Stepwise mutation of a minibinder against an Arm DNA-binding domain-containing protein

The target was an Arm DNA-binding domain-containing protein from Sphingomonadaceae.

Target sequence, possibly a single domain: MAMPTTTINQRTVDRCWTNSRELLLWDDILRGFGVRVTGTGTKAYVFQYRLGGRESRTRRYTIGRHGSPWNATKARSEAERLAQMVASKQELEVRVVSF

Starting binder sequence: MLKELAKAIKKALKDYDLEVDRDDDGDIQFTFYIEGENDEERDEIKREIFREFIKVVEEFYKEKGLKNLKFEYIEVRSNKDVLTFTLPKRILEQ

This is the structural model for those sequences.
Amino acid sequence: MAMPTTTINQRTVDRCWTNSRELLLWDDILRGFGVRVTGTGTKAYVFQYRLGGRESRTRRYTIGRHGSPWNATKARSEAERLAQMVASKQELEVRVVSF
Amino acid sequence: MLKELAKAIKKALKDYDLEVDRDDDGDIQFTFYIEGENDEERDEIKREIFREFIKVVEEFYKEKGLKNLKFEYIEVRSNKDVLTFTLPKRILEQ
């Protein structure tokens, strides 16, 4: 349990910072939802999940940078949508060129 | 050789707002942040990035004499204003 967790909301995102190269804060409500903060102060909402359930691989996708149009509320909504798609084993919203 | 391919991609698409990260499994993710006034404008930019990305991968394979390029191994994901490509380590398997 070395990974920091907190409730991701406007207040916690506004206050987070790091003097390291990167800080990852994970939401304590929605598994996989988080905020990536860089040493330069950029904050981006992310969603992390496992490919094929509990197999060996994880994926981390950036929802969007904190600001406009993304805030903690909108990013949580998007993370919930992604979590539902993963749970039902639906293909994520991706445009793939068939060959 | 995966880092070499990632550098080639980063160089070729350097004018886009691009972040490159390595995930826990060693795969490399390319995150493009897309500015546009509406979804249609953003989608057009996404399609342009997609074409350029794939072209760089193809040219890299040609230059290095690599075979068995499997485009289905490249994971592509998008939301409103973000486009993400994931290059798995196995993309370079011969």

All structures and binding effects reported here came from computation, and none was measured.

The first step, D27E, lengthened a residue on the binder's second strand that formed a salt bridge with target Arg59. Predicted affinity was essentially unchanged, and the starting design remained the running best. Glu27 paired with both Arg57 and Arg59 of the target, but exposed salt bridges compete with water and may add little.

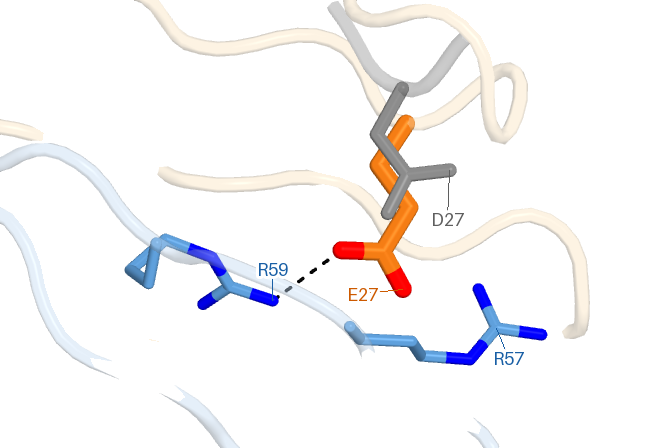
D27E beside target Arg57 and Arg59, with the old side chain in gray, the new one in orange and target residues in blue. Throughout, dashed lines are the polar contacts of just the one model drawn; the text goes by what most predictions agree on, which may be fewer bonds.

Step 2 combined Y33L and E75R. Binder Tyr33 lay against target Thr62 and Arg65, while Glu75, on the third strand, paired with target Arg59 and hydrogen-bonded to target Tyr61. Computed binding went down, and both mutations were dropped. The binder could no longer be placed reliably. Losing the aromatic ring or putting a positive charge near target Arg59 could each have been responsible.

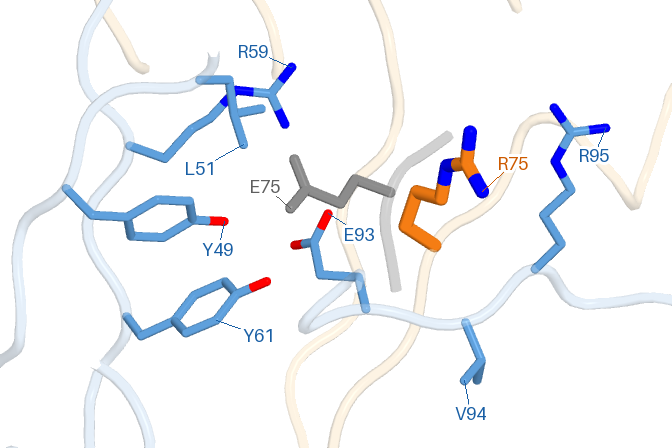
E75R and its target surroundings, including Arg59, Tyr61, Glu93 and Arg95.

In step 3, V82L enlarged a residue on the binder's fourth strand that grazed target Thr62, Ile63 and Gly64. The mutation was computed to be unfavorable and was not kept. No dependable binding geometry emerged, perhaps because leucine needed more room than this site allowed.

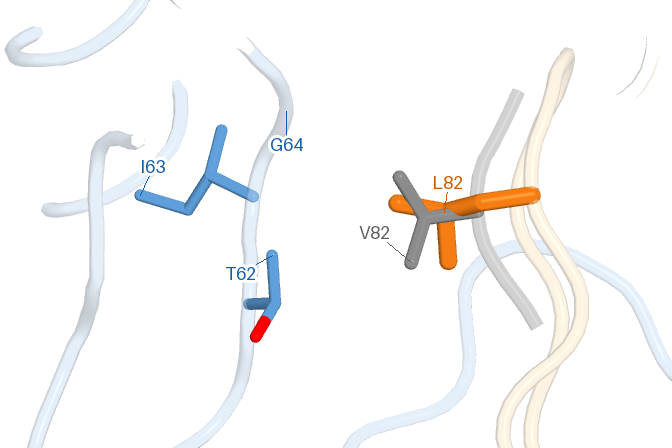
V82L with target Thr62, Ile63 and Gly64.

Step 4 tried V82I at the same lightly contacting valine. This variant also came out behind the running best in the prediction, and its placement was again uncertain. Isoleucine preserves valine's branching near the backbone, so the two results together suggested that added bulk was the problem.

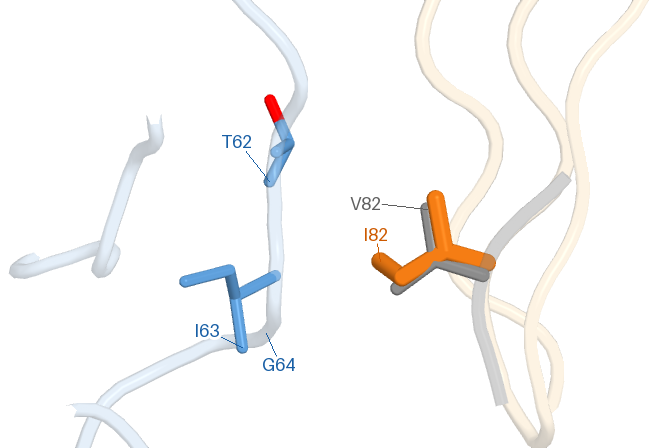
V82I with target Thr62, Ile63 and Gly64.

Step 5 paired F50I with F71Y. Phe50, in the binder's second helix, rested on target Val97, whereas the loop residue Phe71 had no persistent target partner. Computed binding stayed about level, and neither mutation was retained. Ile50 met target Phe99 and Tyr71 brushed target Val96, plausibly an even exchange of nonpolar contacts.

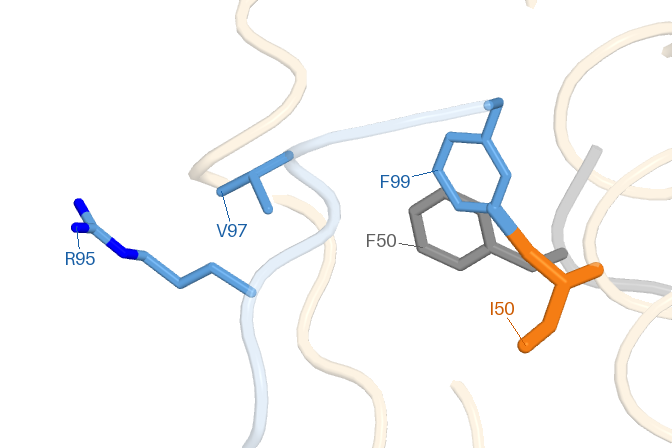
F50I near target Arg95, Val97 and Phe99.

Step 6 introduced S78N on the binder's third strand, where the serine made no lasting contact with the target. Predicted affinity increased, and this design became the running best. Asn78 had no regular partner either, so any benefit was probably indirect. Binder Ile74 gained packing and a backbone hydrogen bond with target Val96, and binder Asn79 moved its hydrogen bond from the backbone of target Ile63 to target Glu78.

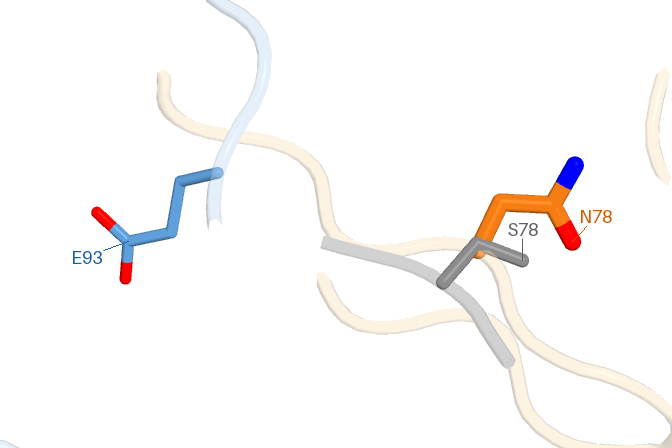
S78N shown with target Glu93.

Step 7, R77Q, replaced the neighboring arginine, which lay against target Tyr61 and Glu93. The variant was more likely to bind, by the model, and was carried forward. Gln77 stayed against target Tyr61 and added a hydrogen bond to target Tyr49. Binder Asn79 left target Glu78, returned to the Ile63 backbone and also packed against Tyr61, while binder Val82 settled onto target Thr62. Although binder Asp25 lost target Arg57, a neutral amide at position 77 apparently suited this arginine-rich surface better than another positive charge.

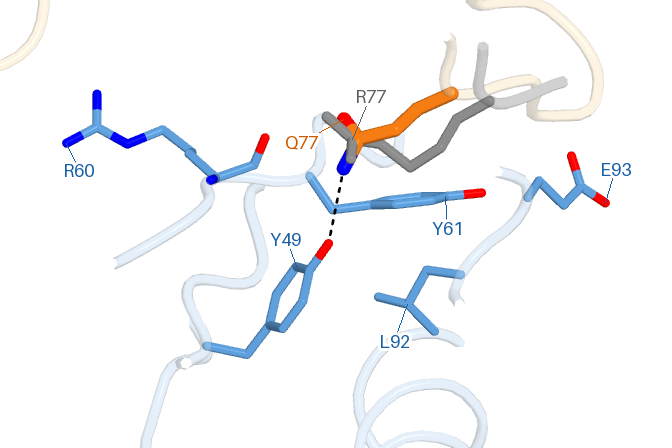
R77Q among target Tyr49, Arg60, Tyr61, Leu92 and Glu93.

In step 8, E19D shortened a glutamate on the binder's first strand that bridged target Arg36 and Arg65. Predicted affinity decreased, so the glutamate stayed. Asp19 held only target Arg36, suggesting that the shorter side chain could not reach both arginines.

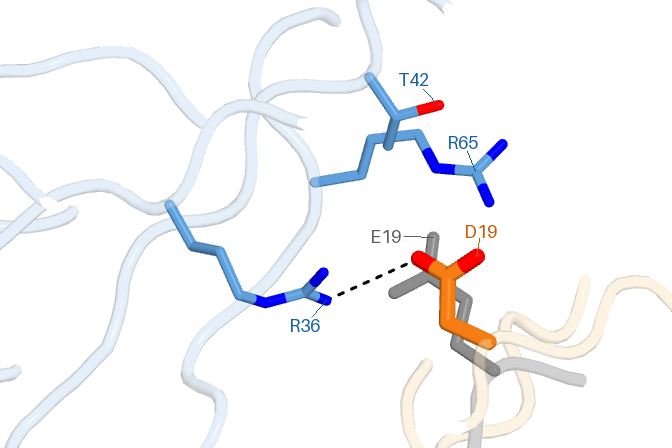
E19D with target Arg36, Thr42 and Arg65.

Step 9 brought together D23E and D43N. In the running best, Asp23 on the first strand only skimmed target Thr58, and Asp43 in the second helix had no stable target contact. The pair made no appreciable difference to computed binding and was set aside. Glu23 made only glancing contact with target Arg59 and Arg60, and Asn43 remained unengaged. A restored salt bridge from binder Asp25 to target Arg57 seemed to add little.

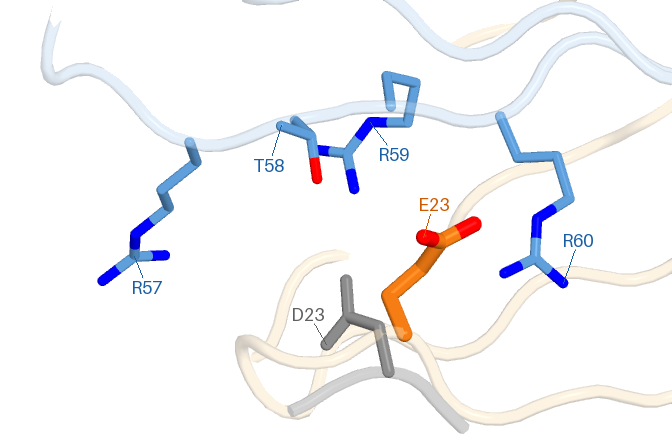
D23E alongside target Arg57, Thr58, Arg59 and Arg60.

Step 10 was V76W, at a third-strand binder residue whose backbone hydrogen-bonded to that of target Val94. The design was less likely to bind, by the model, and was discarded. Trp76 lay against target Arg95 and Val96, but the backbone bond disappeared, as did the bond from binder Gln77 to target Tyr49. The bulky ring probably disturbed the alignment of the two chains.

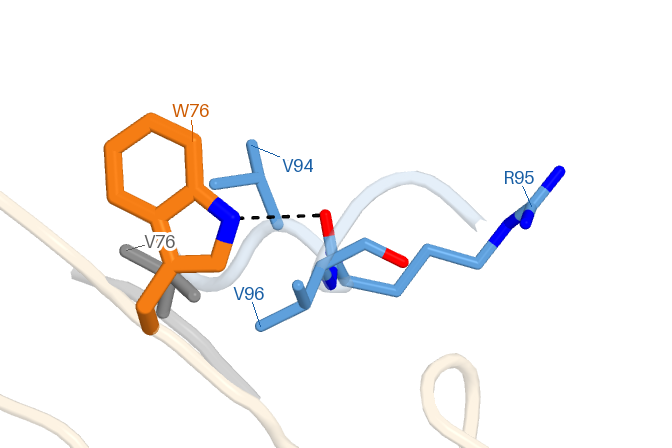
V76W next to target Val94, Arg95 and Val96.

Step 11, Q77K, changed the glutamine that bonded to target Tyr49 and rested on target Tyr61. Computed binding went down sharply, and Gln77 was retained. Lys77 packed against target Tyr61, Leu92 and Glu93 and even formed a salt bridge with the last, but it lacked the Tyr49 bond. With both arginine and lysine behind glutamine, the site appeared to prefer an uncharged hydrogen-bonding group.

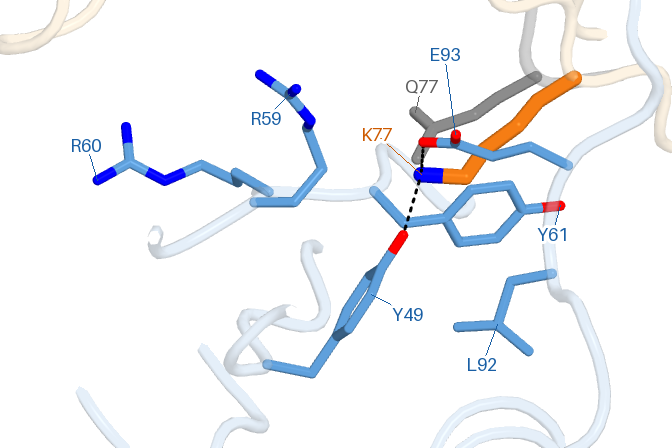
Q77K and target residues including Tyr49, Tyr61, Leu92 and Glu93.

Step 12 made N79L, where the binder's asparagine lay against target Tyr61 and hydrogen-bonded to the backbone of target Ile63. The mutation was computed to be strongly unfavorable and was rejected. Leu79 only grazed these and nearby target residues, and binder Gln77 lost its bond to target Tyr49. Leucine is similar in size but its side chain cannot hydrogen-bond, so the amide was probably an anchor.

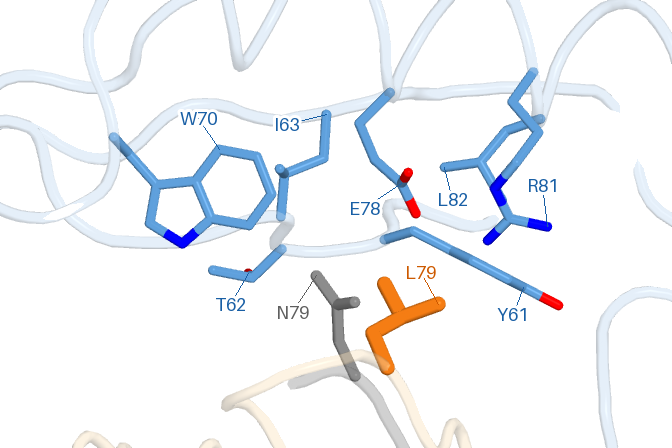
N79L amid target Tyr61, Thr62, Ile63, Trp70, Glu78, Arg81 and Leu82.

Step 13 combined D23E with T31I. Binder Asp23 lightly touched target Thr58, and Thr31, on the second strand, sat against target Thr62. The pair came out ahead in the prediction and gave a new running best. Glu23 now formed a salt bridge with target Arg59 and a hydrogen bond to the backbone of target Arg60, while Ile31 kept the Thr62 contact. Binder Asp21 also paired with target Arg60, and binder Asp25 with target Arg57 and Arg59. This broader charge network may explain the gain, although neither mutation was tested alone and D23E had brought no gain alongside D43N.

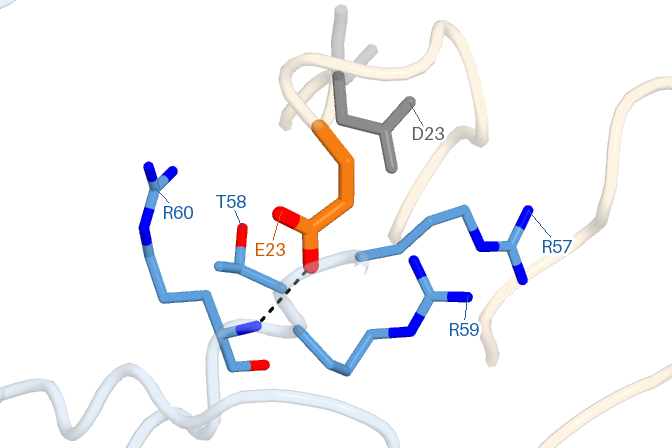
D23E beside the target segment from Arg57 to Arg60.

In step 14, F71E placed an acid in a binder loop where the phenylalanine had come to rest on target Val96 and Phe99. Computed binding went up, and the mutation joined the running best. Glu71 had no consistent target partner, but binder Val57 and Glu58 now met target Phe99, and binder Tyr73 met target Arg95. That arginine lost its contacts with binder Glu72 and Glu75, along with a close approach to the like-charged binder Arg90. Removing the ring may have let the target's tail settle against the second helix with less repulsion.

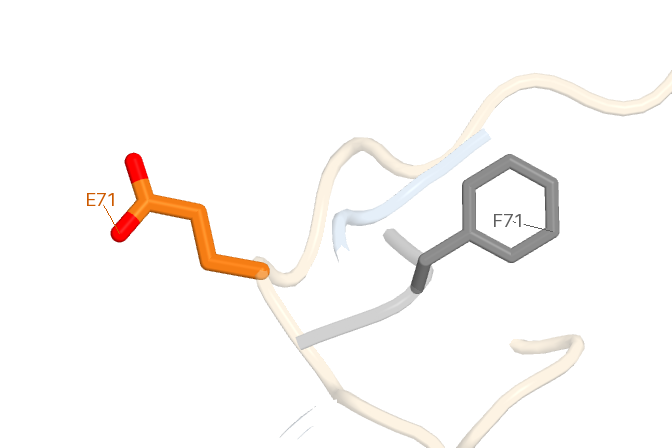
F71E with the old binder overlaid on the new pose and no target residue near enough to draw.

Step 15 coupled E19D with P88L. Binder Glu19 by then paired only with target Arg36, and the loop residue Pro88 had no sustained target contact. Predicted affinity decreased, and both mutations were dropped. Asp19 kept the salt bridge and Leu88 brushed target Arg59, while binder Val57 and Tyr73 lost their new contacts. E19D had been unfavorable alone and may have contributed again, but the effect of P88L could not be separated.

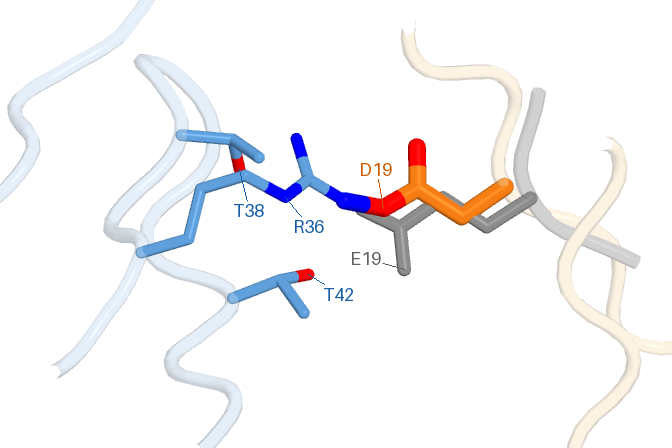
E19D with target Arg36, Thr38 and Thr42.

Step 16, N78A, trimmed a binder residue whose backbone now hydrogen-bonded to target Tyr61. The variant fell behind in the prediction and was not adopted. Ala78 made only faint contact with target Tyr61 and Glu93, and the backbone bond of binder Ile74 shifted from target Val96 to Val97. Since serine had also trailed asparagine, Asn78 may help hold this stretch in register with the target.

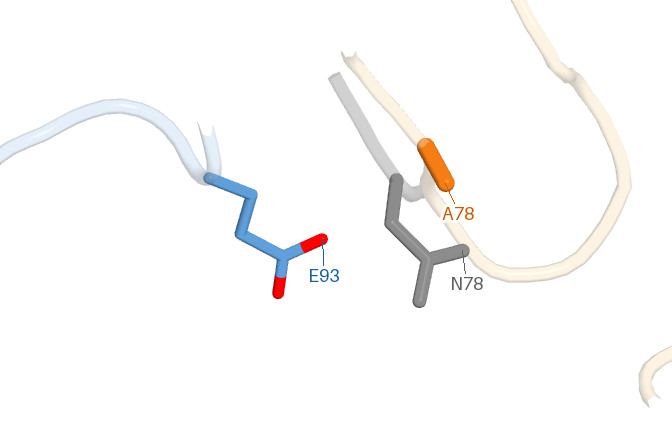
N78A shown with target Glu93.

Step 17, Q29N, shortened a glutamine on the binder's second strand that hydrogen-bonded to the backbone of target Arg60. Computed binding went down, leaving the running best in place. Asn29 scarcely reached that residue, and binder Ile74 lost its backbone bond to target Val96. The amide probably needed glutamine's extra length.

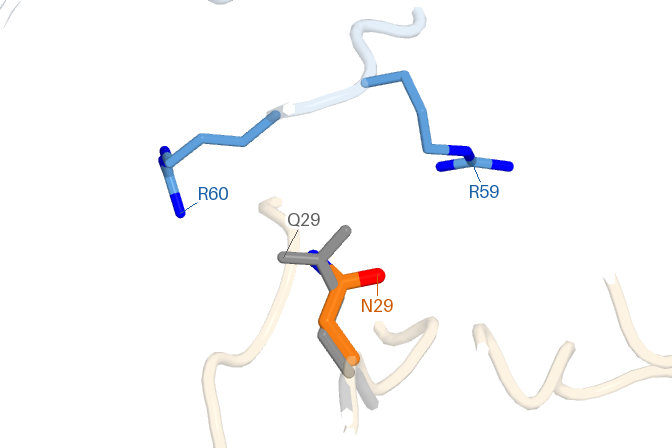
Q29N near target Arg59 and Arg60.

The best design overall came from step 14 and carried D23E, T31I, F71E, R77Q and S78N. Its predicted binding was far better than that of the starting design, and its interface was modelled with confidence.

Final binder sequence: MLKELAKAIKKALKDYDLEVDREDDGDIQFIFYIEGENDEERDEIKREIFREFIKVVEEFYKEKGLKNLKEEYIEVQNNKDVLTFTLPKRILEQ

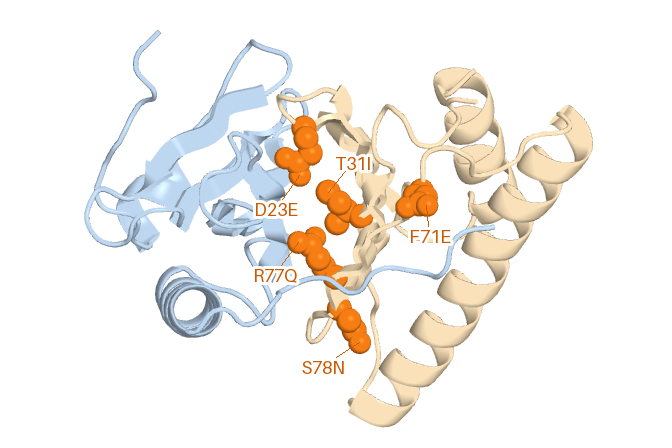
The final complex, with the target in pale blue, the binder in pale orange and side chains that differ from the start as orange spheres.

Overall, the predictions favored neutral amides on the binder's third strand. Gln77 and Asn79 were the most sensitive positions tested, packing against target Tyr61 and hydrogen-bonding to target Tyr49 and the Ile63 backbone, respectively, while binder Asn78 appeared to help indirectly. Acidic binder residues at 17, 19, 21, 23, 27 and 75 complemented target Arg36, Arg59, Arg60 and Arg65, and the longer side chain was preferred at binder Glu19 and Gln29. Binder Ile31, Tyr33 and a compact Val82 covered target Thr62. Binder Ile74 and Val76 paired with the backbone of target Val96 and Val94, and with glutamate at binder position 71, target Phe99 lay against the second helix.

The predictions disfavored a positive charge at binder position 77, nonpolar replacements at 78 and 79, added bulk at 76 and 82, shorter side chains at 19 and 29, and Y33L combined with E75R. An extra salt bridge or a larger nonpolar group did not by itself ensure higher predicted affinity, particularly when it cost a well-placed hydrogen bond.